Side-chain swaps in a nanobody against a tetratricopeptide repeat protein

The target is a tetratricopeptide repeat protein from a Planctomycetota bacterium, possibly a single domain of it. The site spans several helices and neighboring loops, where hydrophobic side chains lie beside acidic ones.

Target sequence: MPTIDEIQDLLRKEPGDVFLNYSLAMVQKKEGLDDEALASFDRCIELEPDYIAAWFHKGMFLAALGETEKAKAVLEAGIERARGCGDEHALGEMSEFLATLHA

Starting nanobody sequence: QVQLVESGGGSVQAGGSLRLSCAASGSTSSIFAMGWFRQAPGKEREGVAALYVRYGLTYYANSVKGRFTVSLDNAKNTVYLQMNSLKPEDTALYYCAASDRPRWFGLDPSDFNYWGQGTQVTVSA

In silico complex, binder last:
Amino acid sequence: MPTIDEIQDLLRKEPGDVFLNYSLAMVQKKEGLDDEALASFDRCIELEPDYIAAWFHKGMFLAALGETEKAKAVLEAGIERARGCGDEHALGEMSEFLATLHA
Amino acid sequence: QVQLVESGGGSVQAGGSLRLSCAASGSTSSIFAMGWFRQAPGKEREGVAALYVRYGLTYYANSVKGRFTVSLDNAKNTVYLQMNSLKPEDTALYYCAASDRPRWFGLDPSDFNYWGQGTQVTVSA
Repeated sequence: MPTIDEIQDLLRKEPGDVFLNYSLAMVQKKEGLDDEALASFDRCIELEPDYIAAWFHKGMFLAALGETEKAKAVLEAGIERARGCGDEHALGEMSEFLATLHA
Repeated sequence: QVQLVESGGGSVQAGGSLRLSCAASGSTSSIFAMGWFRQAPGKEREGVAALYVRYGLTYYANSVKGRFTVSLDNAKNTVYLQMNSLKPEDTALYYCAASDRPRWFGLDPSDFNYWGQGTQVTVSA
């Protein structure tokens, strides 16, 4: 796994790079930096609202944190984005996960 | 469409070294990440190492960190895996993989959409 320092070094040169912000979120999540990870996911979505992976992983992370209603809201918004840009695979994945939360 | 061809596998004694090569051809400008996976008999395919082509970031499985090095020759569209201090546990079929999707993270095989045929690495005690 890349380190937070390695990703942050690259972000100093390209702070608006969506993939680098996404990678930071994923590493922060793995490291247990929950608030930081959620903020980094939000930055991905701000930079590129059609970066579907950020919606999906944020939603799953919120669910894992017990924030089920927030998770549902994020996943529903991500599904609408995936539908709008024609990403049928991501739409299906998020819809499947969302269904597990309505039980 | 991307084609991947591995080479460099073989048999070595424990403590030895091998260097695997993976040449990419076809639509190589779309490649976002290249990496190495392995599968031992009766086990799931597992990620070994990957490199994010644009960023130069590398990702290693904990079991190989410090012993294996992934690198890229952009001019040849070739990724290498330098394997040092080899152990019998490293015995496996090694696959080259590539992804053209920027949503990739980690060493999950489901994130890679192009695969080579594999090259065998056997490490004897």

Residues are numbered sequentially along each chain, not by an antibody scheme. Every structure here is predicted, and every binding outcome is inferred from those structures without measurement. Each candidate is built from and compared with the reference, the best design so far. All swaps are in the nanobody's binding loops: CDR1 (position 32), CDR2 (52 to 59) and CDR3 (102 to 105).

Candidate 1. For the variant swapping tyrosine 55 to asparagine and tyrosine 59 to leucine, the predicted strength of binding shrinks sharply. In the reference, Tyr55 hydrogen-bonds to target Asp17 and lies against target Phe19 and Leu20, while Tyr59 covers target Met1 and Pro2. The candidate has no reliable pose, perhaps because both aromatic surfaces are gone. The reference stands.

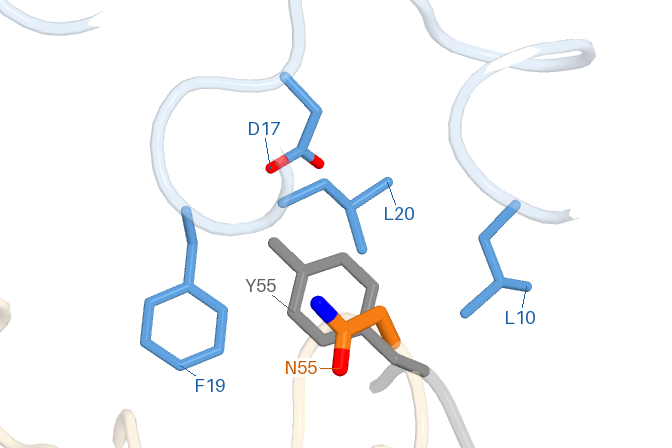
Tyrosine 55 to asparagine near target Leu10, Asp17, Phe19 and Leu20, with the old side chain gray, the new one orange and target residues blue. Throughout, dashed lines are the polar contacts of just the one model drawn; the discussion ignores those that don't recur across predictions.

Candidate 2. The takeaway for tryptophan 104 to histidine is that predicted binding improves greatly. Trp104 only grazes target Phe19 and Tyr22, whereas His104 rests on target Phe56 and His57 and hydrogen-bonds to His57 and Glu93. A smaller ring that can both donate and accept hydrogen bonds appears to suit this partly polar patch. Nanobody Arg103 also gains a salt bridge with target Asp87, and Leu57 and Phe105 reach target Ile7 and Phe19, respectively. This becomes the reference.

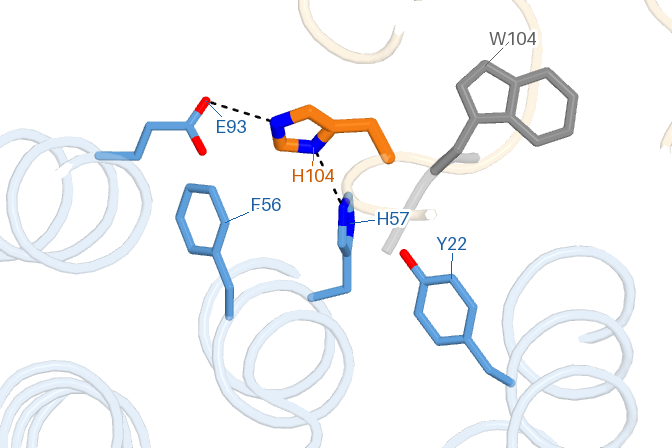
Tryptophan 104 to histidine near target Tyr22, Phe56, His57 and Glu93, with the old binder overlaid on the new pose.

Candidate 3. With leucine 57 to threonine, threonine 58 to alanine, arginine 103 to tyrosine and phenylalanine 105 to glutamine, the modelled interaction is greatly weakened. No dependable pose emerges. Thr58 has little contact to lose, but Leu57 covers target Pro2, Ile7 and Leu10, and Phe105 covers a patch including target Phe19, Met26 and Val27. Polar replacements probably suit these surfaces poorly, and tyrosine lacks the charge to pair with target Asp87. The swaps are dropped.

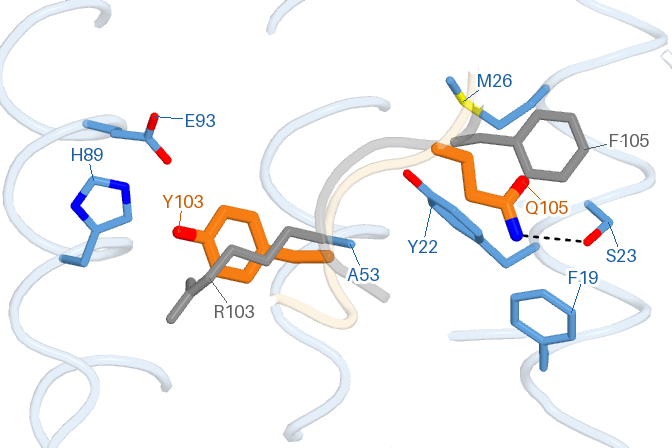
Phenylalanine 105 to glutamine and arginine 103 to tyrosine, with target Phe19, Tyr22, Met26 and His89.

Candidate 4. For phenylalanine 32 to methionine with arginine 54 to phenylalanine, the expected strength of binding falls steeply. Phe32 ordinarily sits against target Phe19, and Arg54 forms salt bridges with target Glu14 and Asp17. Losing a ring contact and a complementary charge together may explain why the candidate cannot be placed with confidence. The reference is unchanged.

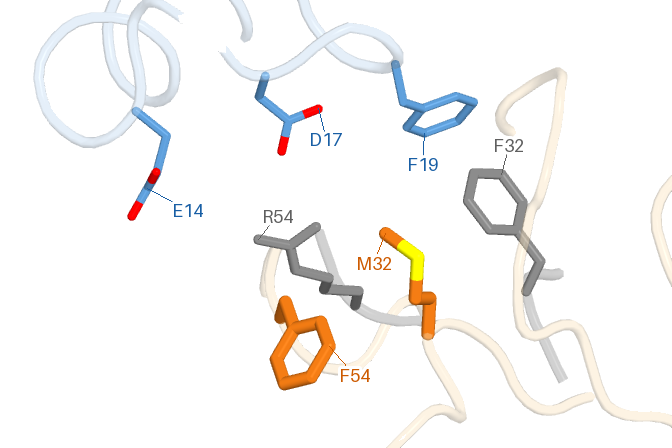
Arginine 54 to phenylalanine and phenylalanine 32 to methionine, with target Glu14, Asp17 and Phe19.

Candidate 5. For arginine 103 to threonine with histidine 104 to isoleucine, the takeaway is that predicted binding improves. Thr103 settles against target Tyr51 and Ala53, and nanobody Tyr60 gains a backbone-to-backbone hydrogen bond with target Met1. However, Arg103's links to target Tyr22, Asp87 and His89 disappear, as do all of His104's contacts, and Ile104 merely brushes target Phe19. The contacts do not readily explain the gain. Both swaps enter the reference.

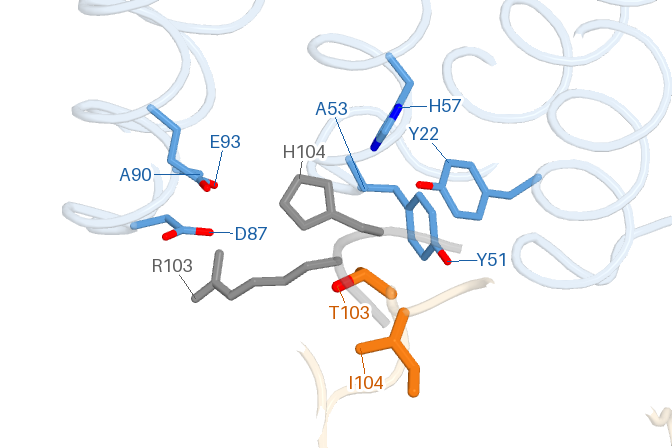
Arginine 103 to threonine and histidine 104 to isoleucine, with target Tyr51, Ala53, His57, Asp87 and Glu93.

Candidate 6. With tyrosine 52 to leucine, proline 102 to leucine, threonine 103 to arginine and phenylalanine 105 to valine, the computed interaction is much weakened. Leu52 keeps contact with target Phe19, but Leu102 loses proline's backbone hydrogen bond to target Tyr51, and Arg103 hardly reaches the surface. Val105 gains target Tyr22 while giving up Pro2 and Val27, and nanobody Tyr60 loses its backbone bond. A looser CDR3 is a plausible cause. Nothing is carried forward.

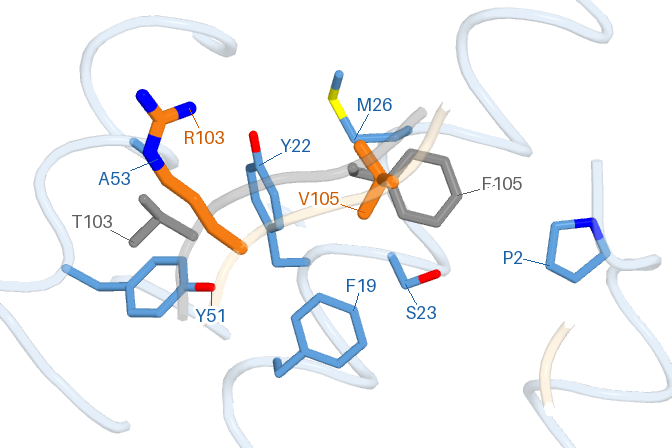
Phenylalanine 105 to valine and threonine 103 to arginine, with target Pro2, Phe19, Tyr22, Met26 and Tyr51.

Candidate 7. For threonine 103 to arginine with phenylalanine 105 to leucine, the predicted strength of binding shrinks markedly. Arg103 pairs with target Glu48 and stays on Tyr51 but leaves Ala53. Leu105 trades target Pro2 and Val27 for Tyr22. The backbone hydrogen bonds of nanobody Tyr60 and Pro102 both vanish, and the new salt bridge apparently does not compensate. The reference stands.

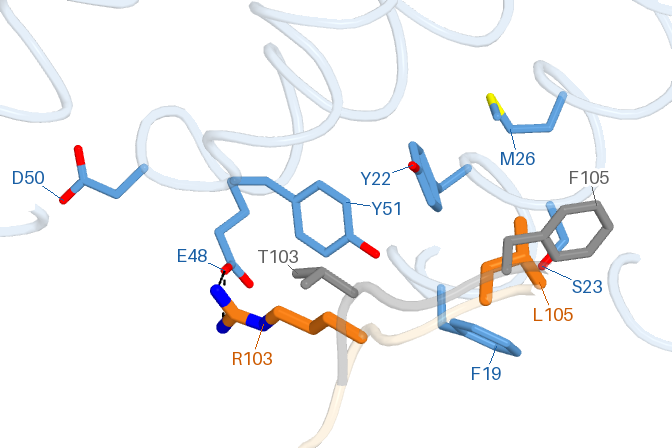
Phenylalanine 105 to leucine and threonine 103 to arginine, with target Phe19, Tyr22, Met26, Glu48 and Tyr51.

Candidate 8. The takeaway for phenylalanine 32 to serine, tyrosine 52 to arginine, tyrosine 55 to histidine and phenylalanine 105 to leucine is that modelled binding deteriorates badly. Arg52 still touches target Phe19, and His55 keeps the hydrogen bond to target Asp17, but Ser32 makes no lasting contact. Leu105 shifts as before, Thr103 picks up target Tyr22, and Tyr60 and Pro102 lose their backbone bonds. Thinner aromatic cover around target Phe19 may contribute. These swaps are discarded.

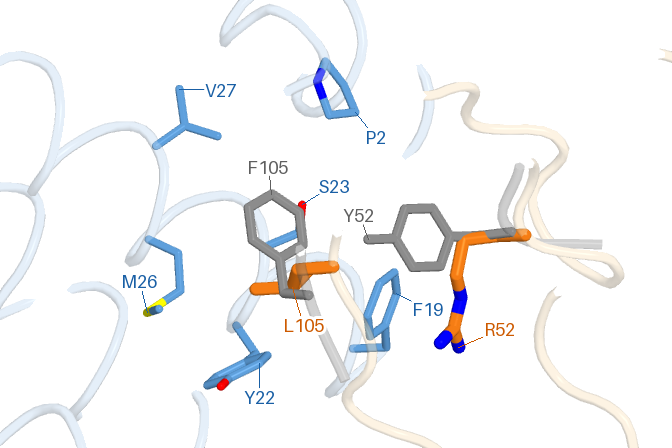
Phenylalanine 105 to leucine and tyrosine 52 to arginine, with target Pro2, Phe19, Tyr22, Met26 and Val27.

Candidate 9. With arginine 54 to lysine and phenylalanine 105 to leucine, the predicted interaction is greatly weakened. Lys54 pairs with target Glu14 and Asp17, whereas Arg54 in the current reference reaches only Asp17. Leu105 again gives up target Pro2 and Val27 for Tyr22, nanobody Leu57 leaves target Ile7, and Tyr60 loses its bond to target Met1. Reduced contact near the target's N-terminus may outweigh the added salt bridge here. The reference remains.

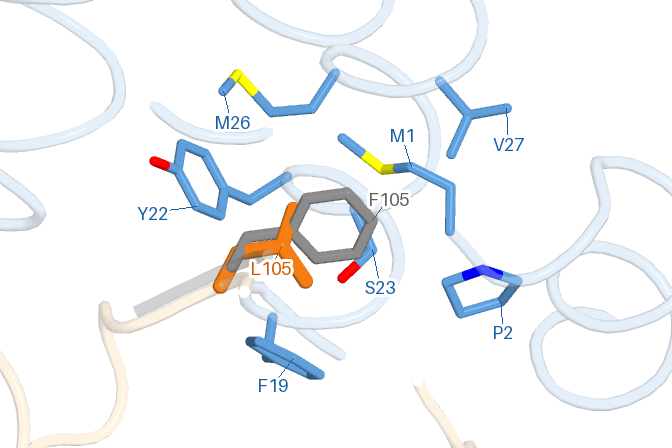
Phenylalanine 105 to leucine, with target Met1, Pro2, Phe19, Tyr22, Met26 and Val27.

Candidate 10. For phenylalanine 32 to isoleucine, tyrosine 52 to phenylalanine, tyrosine 55 to methionine and phenylalanine 105 to isoleucine, the computed strength of binding drops sharply. All the original residues touch target Phe19, and Tyr55 also supplies a hydroxyl for hydrogen bonding near target Asp17. The replacements are hydrophobic yet give no trustworthy pose, suggesting that shape and hydrogen bonding also matter. None is kept.

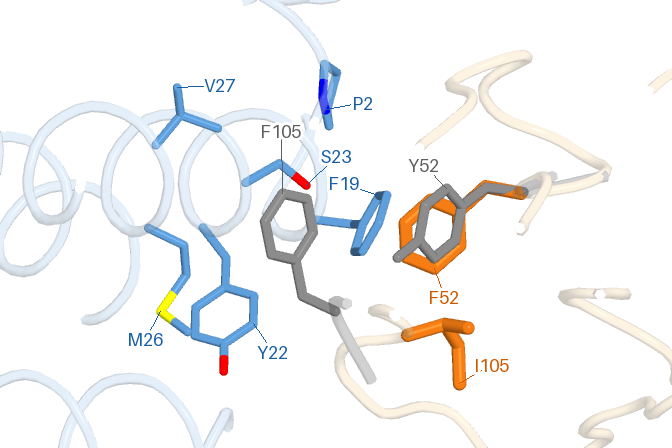
Phenylalanine 105 to isoleucine and tyrosine 52 to phenylalanine near target Phe19, Tyr22 and Met26, with the variant overlaid on the earlier design's pose.

Candidate 11. For tyrosine 52 to serine with arginine 54 to phenylalanine, the takeaway is that expected binding deteriorates severely. Ser52 no longer reaches target Phe19, and Phe54 has no stable contact to replace the salt bridge with target Asp17. The nanobody shifts, separating its Leu57, Tyr60 and Phe105 from target Ile7, Met1 and Phe19, respectively. These CDR2 positions may therefore help seat the whole interface. The reference stands.

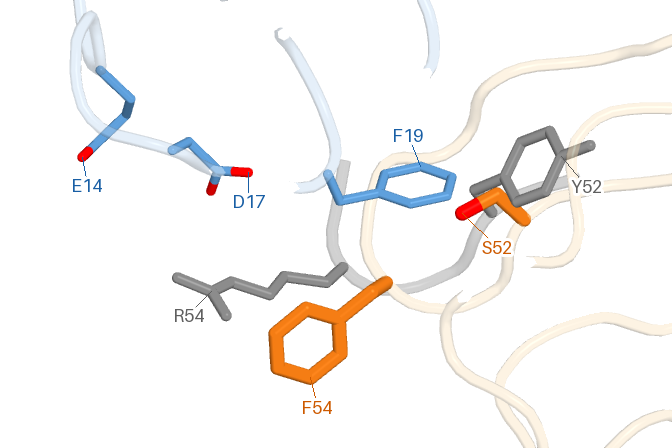
Arginine 54 to phenylalanine and tyrosine 52 to serine, with target Glu14, Asp17 and Phe19.

Candidate 12. With arginine 54 to aspartate and tyrosine 55 to serine, the modelled interaction is weakened. Asp54 holds no contact, as expected of a negative charge near target Glu14 and Asp17. Ser55 retains target Leu20 but loses Asp17 and Phe19. New contacts from nanobody Leu57 to target Leu20, and from nanobody Lys65 to the target Met1 backbone, seem insufficient to offset this. Both swaps are dropped.

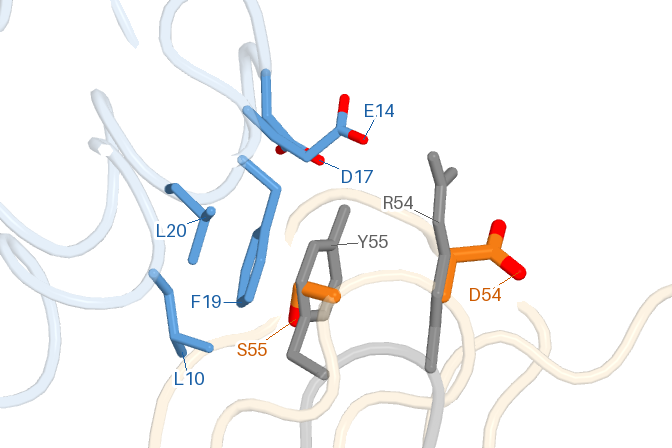
Tyrosine 55 to serine and arginine 54 to aspartate, with target Glu14, Asp17, Phe19 and Leu20.

Candidate 13. For threonine 103 to arginine alone, the predicted strength of binding shrinks. Arg103 pairs with target Glu48 and touches Tyr51, but contact with target Ala53 is lost, along with nanobody Pro102's backbone bond to Tyr51. Beside Ile104, compact threonine appears to fit better. Candidate 7 fares worse still, which suggests that Leu105 adds its own cost in this setting. The reference keeps Thr103.

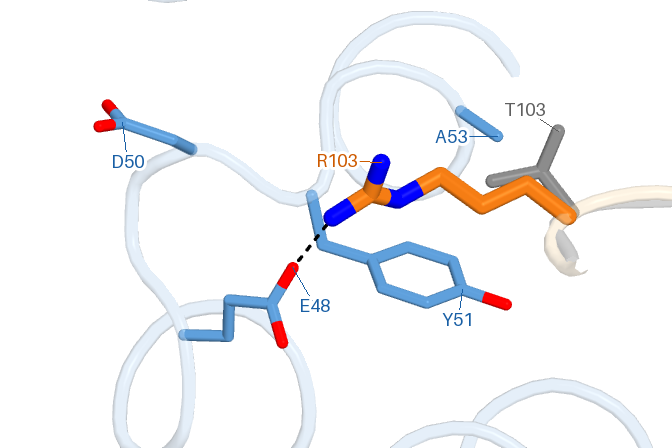
Threonine 103 to arginine, with target Glu48, Asp50, Tyr51 and Ala53.

Candidate 14. The takeaway for threonine 103 to tryptophan with phenylalanine 105 to leucine is that computed binding deteriorates greatly. Despite its bulk, Trp103 touches only target Tyr51 and loses Ala53. Leu105 releases target Pro2 and Val27, this time without gaining Tyr22, and nanobody Tyr60 loses its backbone bond. The narrower footprint may account for the decline. The reference is unchanged.

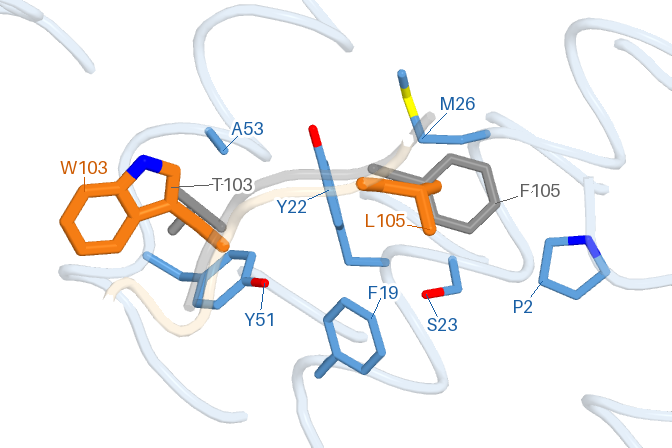
Phenylalanine 105 to leucine and threonine 103 to tryptophan, with target Pro2, Phe19, Met26, Tyr51 and Ala53.

Candidate 15. With arginine 54 to asparagine and tyrosine 55 to histidine, the predicted interaction is weakened. His55 preserves the hydrogen bond to target Asp17 and the contacts with Phe19 and Leu20, though it no longer packs against Asp17. Nanobody Lys65 gains a bond to the target Met1 backbone. Neutral Asn54 finds no steady partner, so the lost salt bridge with Asp17 is a likely contributor. Neither swap is retained.

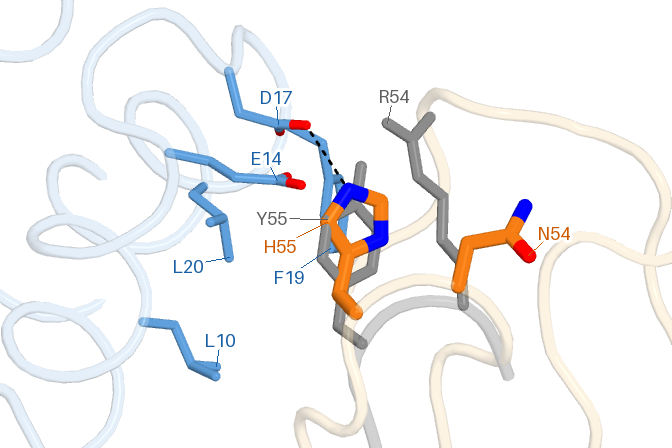
Tyrosine 55 to histidine and arginine 54 to asparagine, with target Glu14, Asp17, Phe19 and Leu20.

Candidate 16. For phenylalanine 32 to isoleucine, tyrosine 55 to methionine, leucine 57 to tryptophan and phenylalanine 105 to tyrosine, the expected strength of binding falls steeply. No credible pose is found. As in candidate 10, Ile32 and Met55 remove rings that border target Phe19. Trp57 may also crowd target Pro2, Ile7 and Leu10, and Tyr105 adds a hydroxyl to a largely nonpolar contact, but the effects cannot be separated. The reference stands.

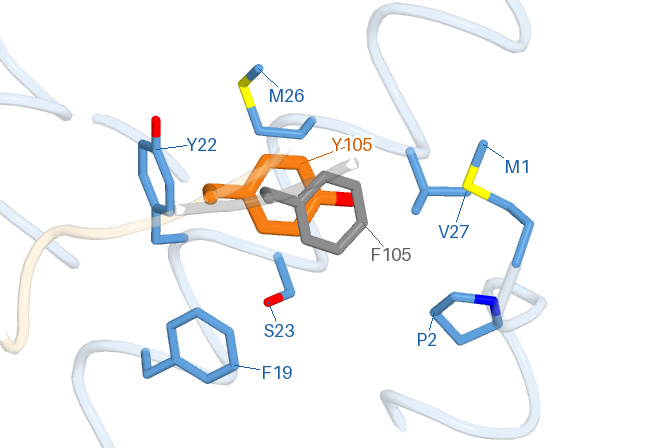
Phenylalanine 105 to tyrosine, with target Pro2, Phe19, Ser23, Met26 and Val27.

Candidate 17. For arginine 54 to lysine, threonine 103 to arginine, isoleucine 104 to histidine and phenylalanine 105 to leucine, the takeaway is that predicted binding improves. Lys54 bridges target Glu14 and Asp17. Arg103 regains its salt bridge with target Asp87, its backbone bond to Tyr22 and its contact with His89, while His104 returns to target Phe56, His57 and Glu93. Leu105 lies on target Phe19, Tyr22, Ser23 and Met26. Nanobody Pro102 now touches target Phe19, although it and Tyr60 lose their backbone bonds. This candidate differs from candidate 9 only at 103 and 104, so that pair appears to determine whether Lys54 and Leu105 together are useful. All four swaps enter the reference.

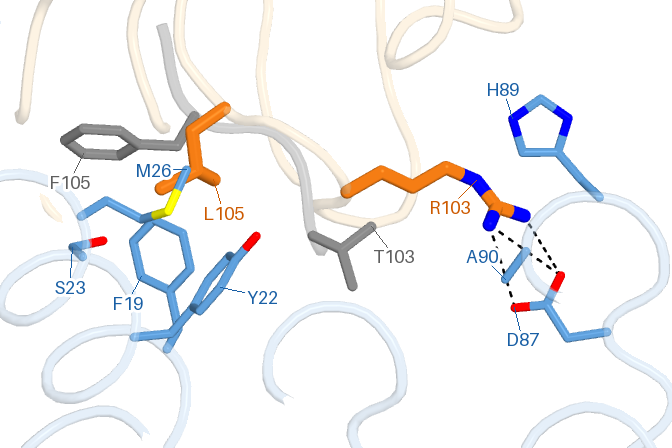
Phenylalanine 105 to leucine and threonine 103 to arginine, with target Phe19, Tyr22, Met26, Asp87 and His89.

Candidate 18. With lysine 54 to arginine and tyrosine 55 to valine, the modelled interaction is greatly weakened. The pose becomes unreliable. Arginine keeps the positive charge and pairs with target Asp17 in earlier references, so suspicion falls on Val55, which lacks tyrosine's hydrogen bond to Asp17 and its broad face for target Phe19 and Leu20. This remains an inference, and both swaps are dropped.

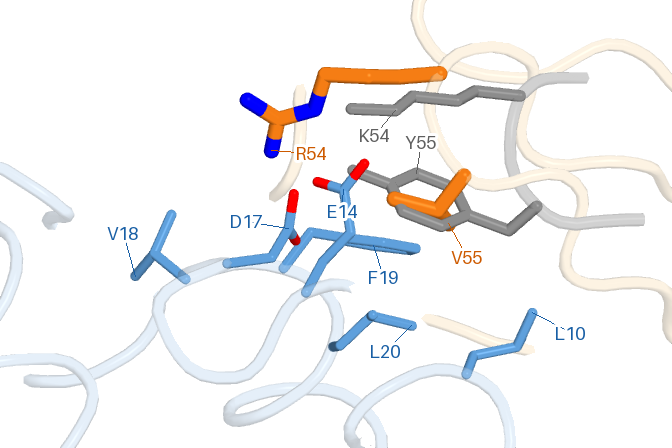
Tyrosine 55 to valine and lysine 54 to arginine, with target Glu14, Asp17, Phe19 and Leu20.

The best design overall is candidate 17, which has a confidently modelled interface and is predicted to bind far better than the start. Its net swaps are arginine 54 to lysine, tryptophan 104 to histidine and phenylalanine 105 to leucine.

Final nanobody sequence: QVQLVESGGGSVQAGGSLRLSCAASGSTSSIFAMGWFRQAPGKEREGVAALYVKYGLTYYANSVKGRFTVSLDNAKNTVYLQMNSLKPEDTALYYCAASDRPRHLGLDPSDFNYWGQGTQVTVSA

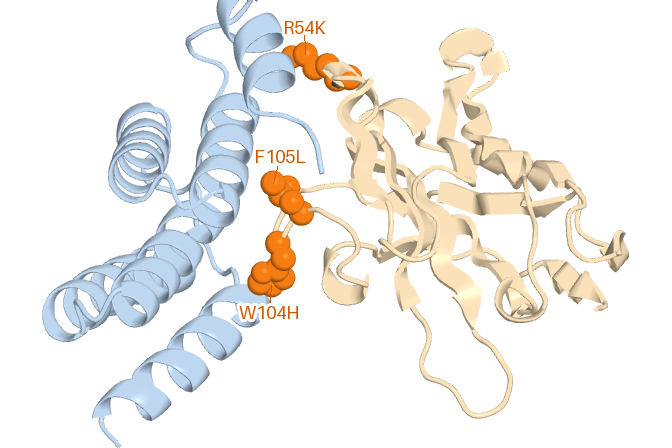
The whole final complex, with the target pale blue, the binder pale orange and side chains that differ from the start as orange spheres.

The predictions favor a binder that surrounds target Phe19 with aromatic and aliphatic side chains, here Phe32, Tyr52, Tyr55, Pro102 and Leu105. Position 55 appears to need a ring that also hydrogen-bonds to target Asp17, although it is never swapped alone. Position 54 favors lysine or arginine opposite target Glu14 and Asp17, and Leu57 and Tyr59 cover the hydrophobic surface near the target's N-terminus.

In CDR3, the predictions favor Arg103 together with His104. Arg103 joins nanobody Arg101 in pairing with target Asp87, while His104 packs against target Phe56 and hydrogen-bonds to His57 and Glu93. The best residue at 105 seems to depend on its neighbors, with leucine faring well only alongside Arg103 and His104, and every Ile104 design that gives up Phe105 faring poorly. The predictions argue against neutral or acidic residues at 54, stripping the CDR1 and CDR2 rings around target Phe19, tryptophan at 104, and arginine at 103 beside Ile104.